User: The target is a transcriptional regulator with the AbiEi antitoxin domain of a type IV toxin-antitoxin system.

Target sequence: MTDTLPGVLLLHADAKLADAWVRRGVVPSYVVPLPGWTAIVPADHTQLGAPYDDSLTVLANRPVPTRLRTALGFFVIGDIAVVSAQTRGSRSTPRMLSWAPGHGADEMPGFPTLKVGQLAEAAGLHEGDVRAVTRVLGARTGRPVERLQELMKVLALPGAAMLRGEGVKSDLEAVLVEPDKSAVGHFEKVARDEDDMRAELREHS

Starting binder: DKELIKKELEELKEKYKDNKFITAIIQRLIDYIEEDDDLLIGFYTLRIQAIDTNDEEIKEAIKEIAKIQA

Backbone model:
């Protein structure tokens, strides 16, 4: 029996395209058809060895092909909520914001900032509903998973319960998709080779 | 806009042509983009943005790479 990790990636694509994309990745995931979206919910097992075995981080940072966009990601990584968005106008990195208990919303260093207006627009919200999104991100209390569920609800997005694993394994249309072994092997080999080469280059700087 | 990003990264590589470390990381990113390998593009972007250095030239190049990818 496979549990889920606290992450939901919503795609404007049908489940067949999402399934194919997951198979070419490295994160085993449930692919769940929803009204207007397909959800990708990472499973708690991994095919990667350390240090590449952080499925939530890997999925959150995987660029989504244009034909699968809009893409909205909601992830709990460590004690931090991470929100990502990629639209058809986006380049190769997602726009991101973080939220942490006691701190509130913040930028993700090294990534373009996801602004509230951009998030609301990507979710299809009318201009008047942006205030609720701002209020949710402005709170400083609660757990990251609760903050993300509230955010998804005020964005009128489906799948908030899936952040806690609810409604995934019981969904008759949900499919657990395992990445192809060749995709996993290729990624892991290239990633380890890159780490070795960078270590050698830095010895001489 | 794969071709535009590649072009901008090639221009950036030429700007830093005398720095082997910077040109190596830019070239590797170009290679993954050419291969259309979304996993390695994402992974390598994370690795570039996590570089911890006191070298001001490297810090500036990292910021410029992020702007191109944004």
């Amino acid at each position: 029996m496979t549990d889920t990790l606290p992450g939901v990636l919503l795609l404007h694509a049908d489940a067949k395209l999402a399934d194919a994309w997951v198979r070419r990745g490295v994160v085993p995931s449930y692919v769940v058809p929803l009204p207007g979206w397909t959800a990708i919910v990472p499973a708690d097992h991994t095919q990667l060895g350390a240090p590449y075995d952080d499925s939530l981080t890997v999925l959150a940072n995987r660029p989504v092909p244009t034909r699968l966009r809009t893409a909205l990601g909601f992830f709990v990584i460590g004690d931090i909520a991470v929100v990502s968005a990629q639209t058809r106008g986006s380049r190769s990195t997602p726009r991101m914001l973080s939220w942490a208990p006691g701190h509130g919303a913040d930028e993700m260093p090294g990534f373009p900032t996801l602004k509230v207006g951009q998030l609301a627009e990507a979710a299809g919200l009318h201009e008047g509903d942006v205030r609720a999104v701002t209020r949710v991100l402005g709170a400083r209390t609660g757990r990251p998973v609760e903050r993300l569920q509230e955010l998804m609800k005020v964005l009128a997005l489906p799948g908030a319960a899936m952040l806690r694993g609810e409604g995934v394994k019981s969904d008759l249309e949900a499919v657990l998709v395992e990445p192809d072994k060749s995709a996993v092997g290729h990624f892991e080999k290239v990633a380890r080779d890159e780490d070795d080469m960078r270590a050698e280059l830095r010895e001489h700087s | 806009d794969k071709e535009l990003i590649k072009k901008e990264l090639e221009e950036l590589k030429e700007k830093y042509k005398d720095n082997k470390f910077i040109t190596a990381i830019i070239q590797r990113l170009i290679d993954y983009i050419e291969e259309d390998d979304d996993l390695l593009i994402g992974f390598y972007t994370l690795r570039i943005q996590a570089i911890d250095t006191n070298d001001e030239e490297i810090k500036e190049a990292i910021k410029e790479i992020a702007k191109i990818q944004a």

Advisor: All structures and outcomes here come from computation, not measurement.

User: Is L4A/A24V/Q69R likely to make the binder stickier?

Advisor: No, likely less sticky. Near the binder's C-terminus, Arg69 keeps hydrogen bonds to target Ser92 and Thr93 but loses Gln69's backbone-to-backbone pairing with that loop. This may outweigh Val24's new contact with target Met197. Ala4, like the leucine, only grazes the target.

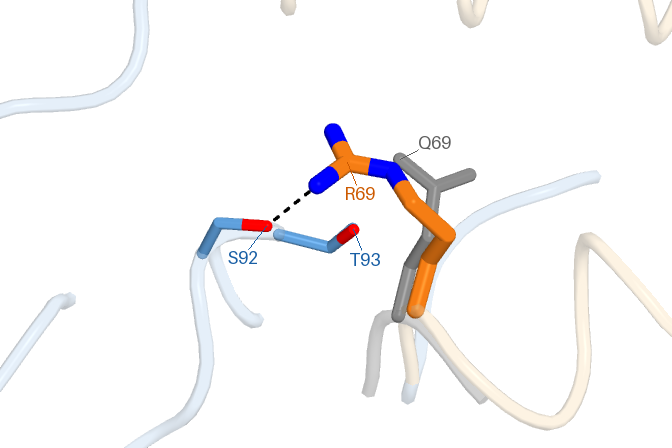
Q69R beside target Ser92 and Thr93, with the old side chain gray, the new one orange and target residues blue. In every panel, a dashed line is a polar contact in that particular model; the text counts only contacts that most of the models share.

User: Label L39E/D52V/A70Q as a predicted gain, loss or neutral for binding.

Advisor: Loss, and the binder docks differently. In its third helix, Leu39 rests against target Gly25, Val26, Arg62 and Phe187. Glutamate trades all that for a salt bridge to Arg62, perhaps too polar a fit. Loop residue Val52 reaches target Pro51, while the terminal Gln70 leaves target Pro112.

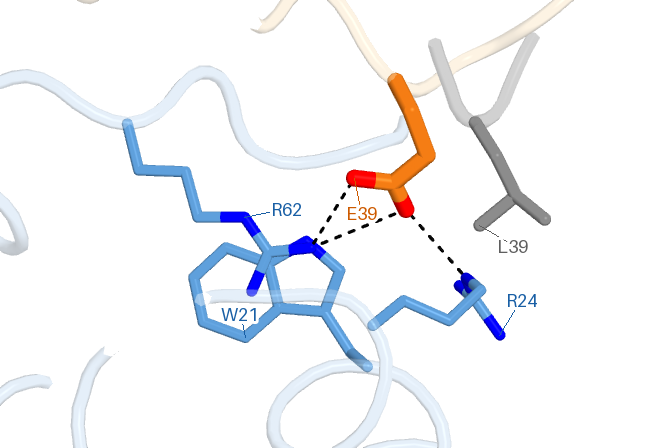
L39E near target Trp21, Arg24 and Arg62, with the old binder overlaid on the new pose.

User: Before I order R28K/F43M/T45I, does it hurt binding?

Advisor: No, it is predicted to help, and becomes the current lead. Mid-helix, Met43 keeps Phe43's contacts with target Tyr52 and Phe187, gives up Ala191, and reaches Val58, Asn61 and Arg62. A flexible chain may follow this surface better than a ring, though the substitutions share the credit. Lys28, in the second helix, still meets target Met197, and Ile45 only brushes the target.

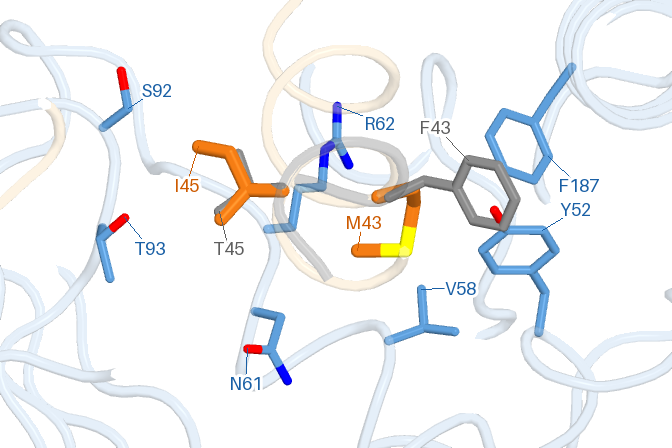
F43M and T45I with target Tyr52, Val58, Asn61, Arg62, Thr93 and Phe187.

User: Would D38E/I45L/D52V make it stickier?

Advisor: No, likely far less sticky. Early in the third helix, Glu38 preserves the aspartate's bonds to target Trp21 and Arg62 and adds a salt bridge to Arg24. But the pose shifts, and binder Met43 loses target Val58 and Asn61. The longer acid may displace the helix. Leu45 and Val52 contribute little contact.

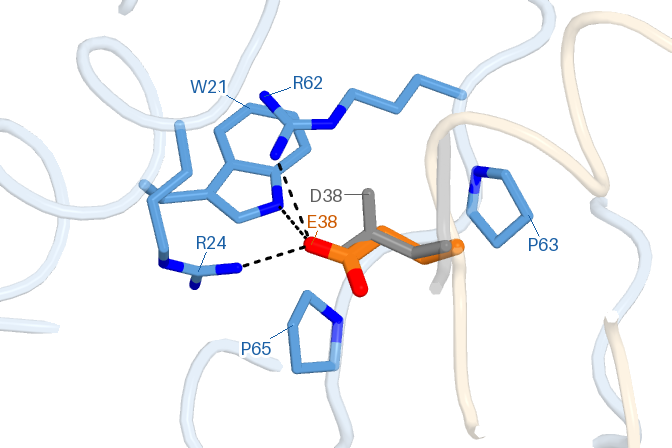
D38E with target Trp21, Arg24, Arg62 and Pro63.

User: Gain, loss or neutral for E8M/L46F/I51S?

Advisor: A large predicted loss, with no reliable pose to inspect. In the current lead, first-helix Glu8 pairs with target Arg91, third-helix Leu46 touches target Thr57, and loop residue Ile51 leans on target Arg198. Losing a charge, adding bulk and trimming a hydrophobic chain could each contribute.

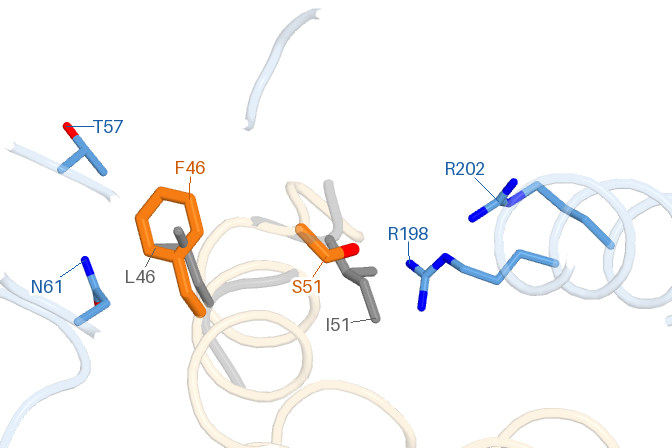
L46F and I51S with target Thr57, Asn61 and Arg198.

User: Does D38E/A66V hurt binding?

Advisor: Yes, predicted binding suffers badly. Glu38 holds target Arg62 and Pro63 but loses the hydrogen bond to Trp21, and neighboring binder Leu39 slips off target Val26. Val66, in the fourth helix, merely skims the target. Two large setbacks involving glutamate suggest that aspartate's shorter reach matters.

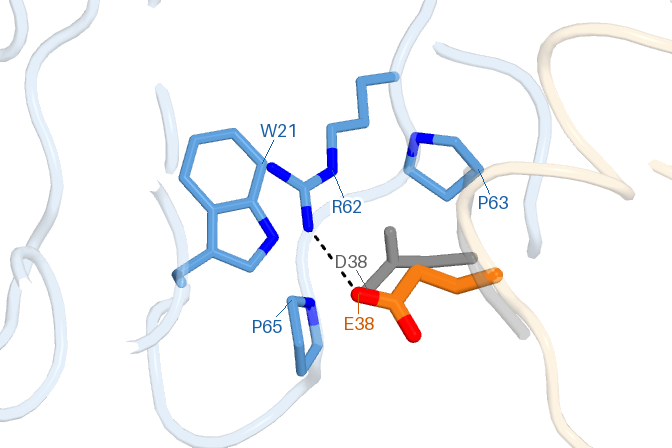
D38E with target Trp21, Arg62 and Pro63.

User: Is L4I/I68V/A70L likely to be stickier?

Advisor: No, likely less sticky. At the binder's C-terminal end, Val68 lacks Ile68's backbone hydrogen bond to target Arg91, and Leu70 gives up alanine's contact with target Pro112. Ile4 has no lasting contact. Farther away, binder Asp38 loses its bonds to target Trp21 and Arg62, hinting that changes at the ends unsettle the wider interface.

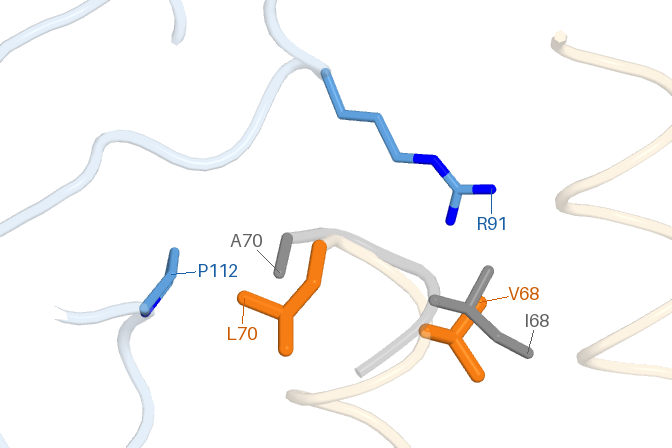
I68V and A70L with target Arg91 and Pro112.

User: How would you label L39Q/L46I/Q69L?

Advisor: A predicted gain, and the current lead now includes all three. Gln39 retains leucine's contacts with target Gly25, Val26 and Arg62, drops Phe187, and hydrogen-bonds to the Val26 backbone, which a neutral amide is well suited to do. Branched Ile46 spreads from target Thr57 onto Pro51, Tyr52, Val58 and Asn61. Leu69 preserves the backbone pairing with target Ser92 and Thr93. Any of them could drive the gain.

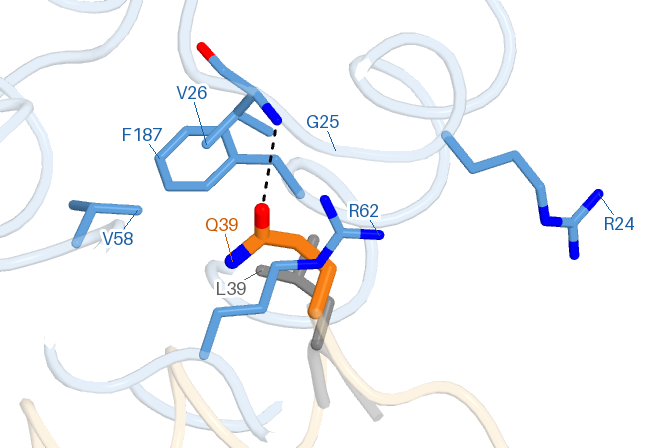
L39Q with target Gly25, Val26, Arg62 and Phe187.

User: Before Q39V/R47K goes on the order sheet, does it hurt binding?

Advisor: No, it is predicted to be essentially neutral, so the current lead stays. Val39 gives up the hydrogen bond to target Val26 but touches Phe187. Late in the third helix, Lys47 forms a salt bridge with target Asp195 in place of arginine's with Glu194. Either positive side chain seems to suit this acidic patch.

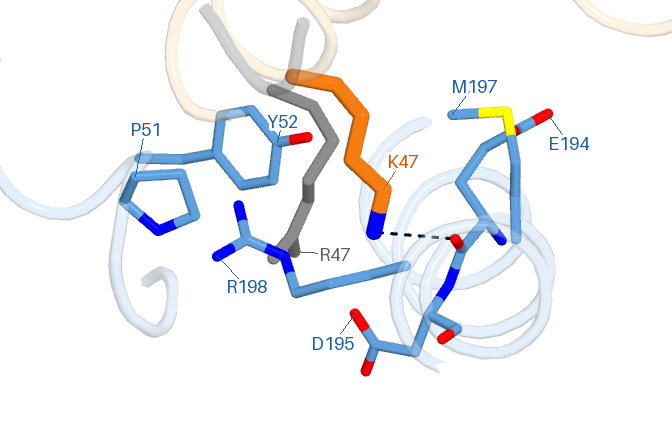
R47K with target Glu194, Asp195 and Arg198.

User: Does Y44I/A66K make the binder stickier?

Advisor: Yes, likely stickier, and it takes over as the current lead. The contacts don't explain why. Third-helix Ile44 loses tyrosine's contact with target Glu194, Lys66 only grazes target Gly110, and binder Leu69 moves its packing from target Thr93 to Ser92.

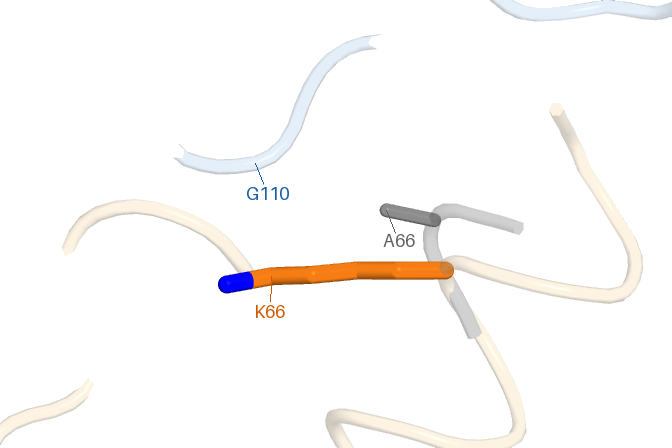
A66K near target Gly110.

User: Is L40R/I46F/K66E a gain, a loss or neutral?

Advisor: A predicted loss. In the third helix, Leu40 covers target Phe187 and Val190, whereas arginine leaves Phe187 for His186, putting a charge beside a hydrophobic patch. Phe46 loses isoleucine's contacts with target Val58 and Asn61, perhaps because its ring cannot nestle as closely. Glu66 settles against target Gly110, apparently without compensating.

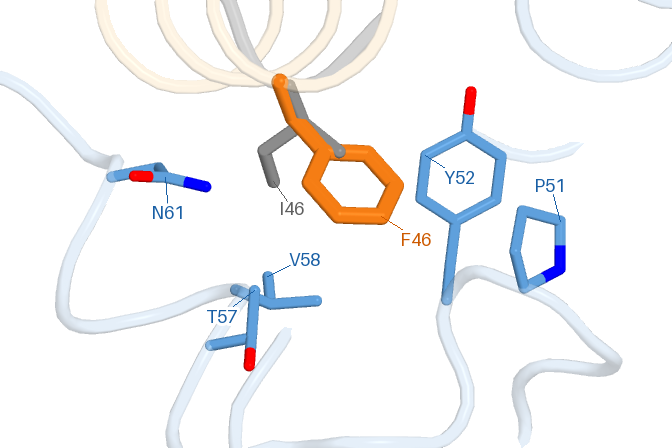
I46F with target Tyr52, Thr57, Val58 and Asn61.

User: Would ordering I46L/R47Q/L69G cost me binding?

Advisor: Yes, a great deal, by prediction. Uncharged Gln47 loses arginine's salt bridge to target Glu194 and hydrogen bond to Tyr52. Gly69 loses the backbone pairing with target Ser92 and Thr93, keeping only a bond to Thr93, possibly because glycine loosens the helix end. Leu46 retains most of isoleucine's contacts, making it a less obvious suspect.

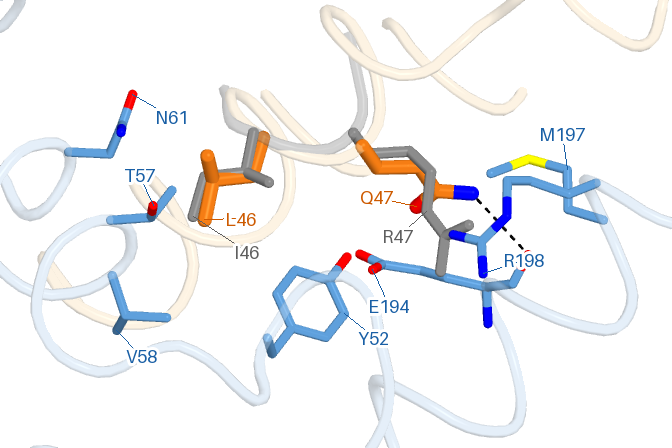
I46L and R47Q with target Tyr52, Thr57, Val58, Glu194 and Arg198.

User: Is L4E/Q49N/A61G likely to make it stickier?

Advisor: Yes, likely stickier, and this becomes the current lead. In the first helix, Glu4 forms a salt bridge with target Arg91, which leucine only grazed. Binder Lys28 also gains one with target Glu194. These charge pairs may outweigh the shorter Asn49, in the third helix, losing glutamine's hydrogen bond to the target's Gly110 backbone. Fourth-helix Gly61 stays off the interface.

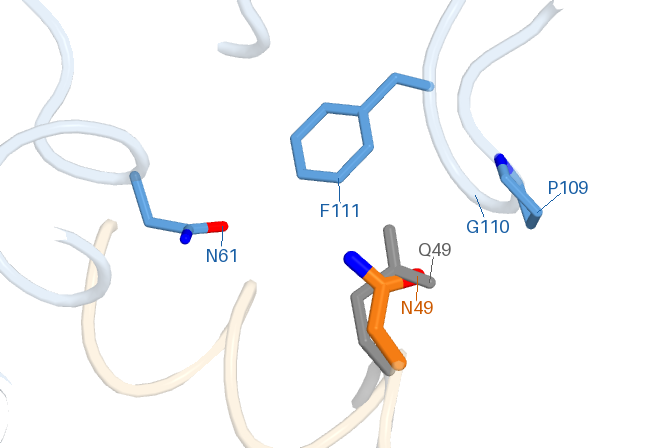
Q49N with target Asn61, Gly110 and Phe111.

User: Label A24W/G42N/K66S for me.

Advisor: A predicted loss, despite new contacts. Third-helix Asn42 hydrogen-bonds to the target's Val58 backbone and presses against Asn61, Arg62 and Pro63, which glycine hardly reached. Trp24, in the second helix, covers target Glu194 and Met197, but binder Lys28 loses its salt bridge to the former and contact with the latter, suggesting crowding. Ser66 remains peripheral.

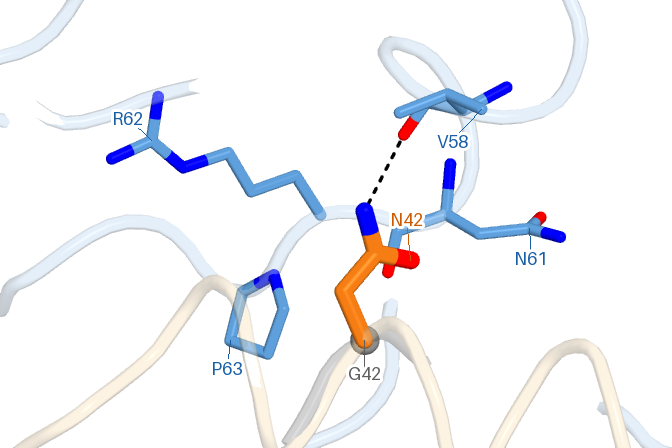
G42N with target Val58, Asn61, Arg62 and Pro63.

User: Before I order K28R/Q39F/I45V, does it hurt binding?

Advisor: Yes, predicted binding drops sharply. Phe39 reaches target Val58 but cannot make glutamine's hydrogen bond to Val26. Valine lacked that bond too without evident cost, so bulk is the likelier problem, especially as adjacent binder Asp38 loses target Trp21 and Arg62. Arg28 also loses the salt bridge to target Glu194, and Val45 trades target Asn61 and Phe111 for Thr93.

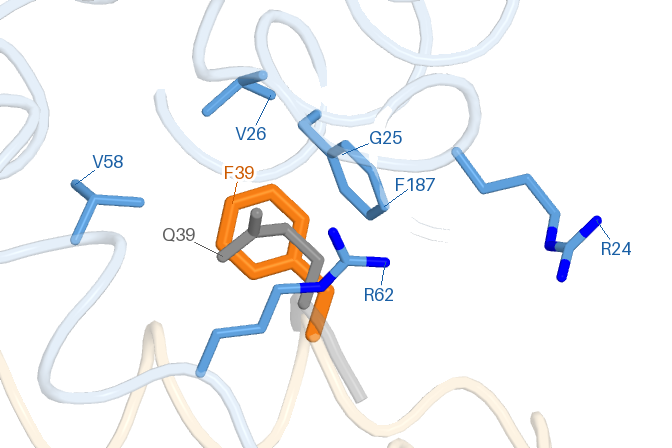
Q39F with target Val26, Val58, Arg62 and Phe187.

User: Would E4Q/I46F/L69Y be stickier?

Advisor: No, likely much less sticky. Neutral Gln4 forfeits the salt bridge to target Arg91. Phe46 touches target Pro51 but again misses Val58, and Tyr69 keeps backbone pairing with target Thr93 but not Ser92. Blame can't be divided, though every variant carrying Phe46 has fared worse.

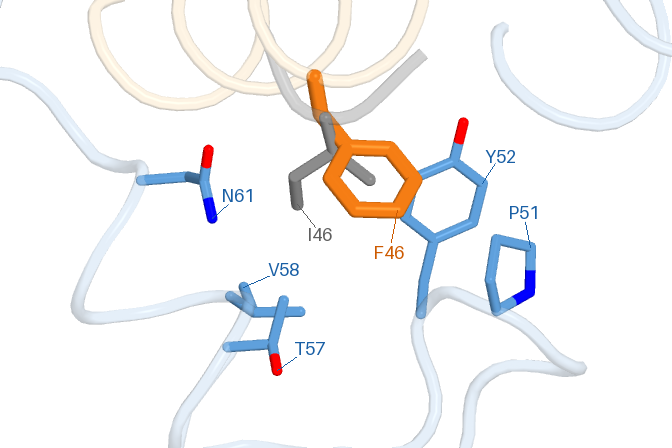
I46F with target Pro51, Tyr52, Thr57, Val58 and Asn61.

User: Gain, loss or neutral for E4Q/K28R/D38Y?

Advisor: A predicted loss. Tyr38 lies against target Pro63 and Pro65, abandoning aspartate's hydrogen bond to Trp21 and salt bridge to Arg62. Gln4 again lacks the bridge to target Arg91. Arg28 keeps its pairing with target Glu194 but leaves Met197, so removing two acids from basic partners seems the likelier cause.

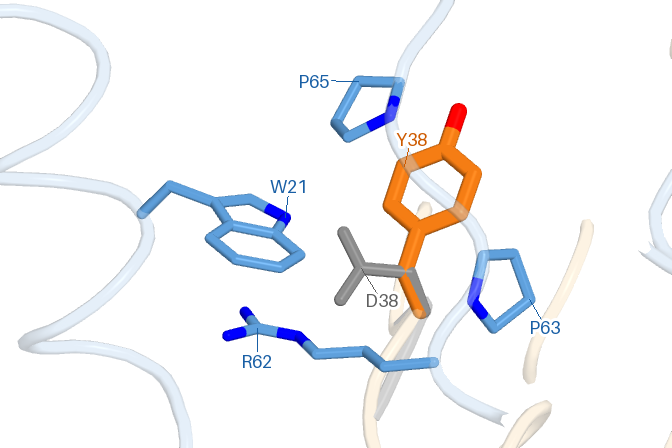
D38Y with target Trp21, Arg62, Pro63 and Pro65.

User: Does I45E/R47M/I51F hurt binding?

Advisor: Yes, it is predicted to suffer heavily. Met47 touches target Glu194 and Arg198 but cannot replace arginine's salt bridge to Asp195 or hydrogen bonds to Tyr52 and the Ala191 backbone. Glu45 loses isoleucine's hydrophobic contact with target Phe111. Phe51 gains target Arg198 and Leu201, apparently too little to offset those losses.

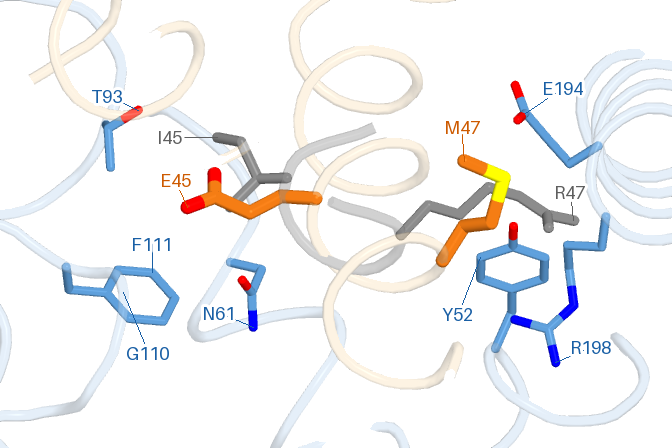
I45E and R47M with target Tyr52, Asn61, Phe111, Glu194 and Arg198.

User: Which design comes out best overall?

Advisor: The current lead from round 13, carrying L4E/R28K/L39Q/F43M/Y44I/T45I/L46I/Q49N/A61G/A66K/Q69L. It is predicted to bind far better than the starting design, with a confidently modelled interface.

Final binder: DKEEIKKELEELKEKYKDNKFITAIIQKLIDYIEEDDDQLIGMIIIRINAIDTNDEEIKEGIKEIKKILA

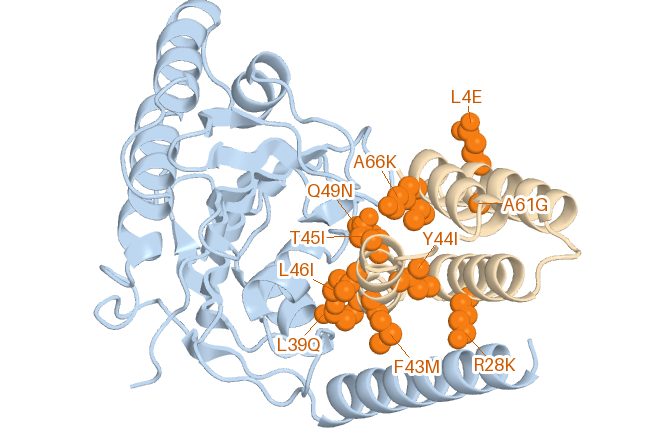
The final complex, with the target pale blue, the binder pale orange and side chains that differ from the start as orange spheres.

User: What does this target want from a binder?

Advisor: Substitutions always came in groups, so single-position preferences are inferences. The predictions favor a central third helix with medium-sized hydrophobic side chains: Leu40 and Met43 over target Phe187 and Val190, Ile45 against target Phe111, and Ile46 among target Tyr52, Thr57, Val58 and Asn61.

Around that core, they favor matched charges. Binder position 38 suits a short acid for target Trp21 and Arg62, and positions 4 and 8 suit glutamates for target Arg91. Arginine or lysine at 47, along with Lys28, complements target Glu194 and Asp195. Position 39 suits a neutral side chain of modest size, such as glutamine or valine. At the C-terminal end, Ile68 and Leu69 offer backbone hydrogen bonds to the target's Arg91 to Thr93 loop, and a small Ala70 meets target Pro112.

The predictions argue against aromatic rings at binder positions 38, 39 and 46, lengthening Asp38, placing charges at 39, 40 or 45, removing the positive charge at 47, and disturbing the backbone pairing at 69.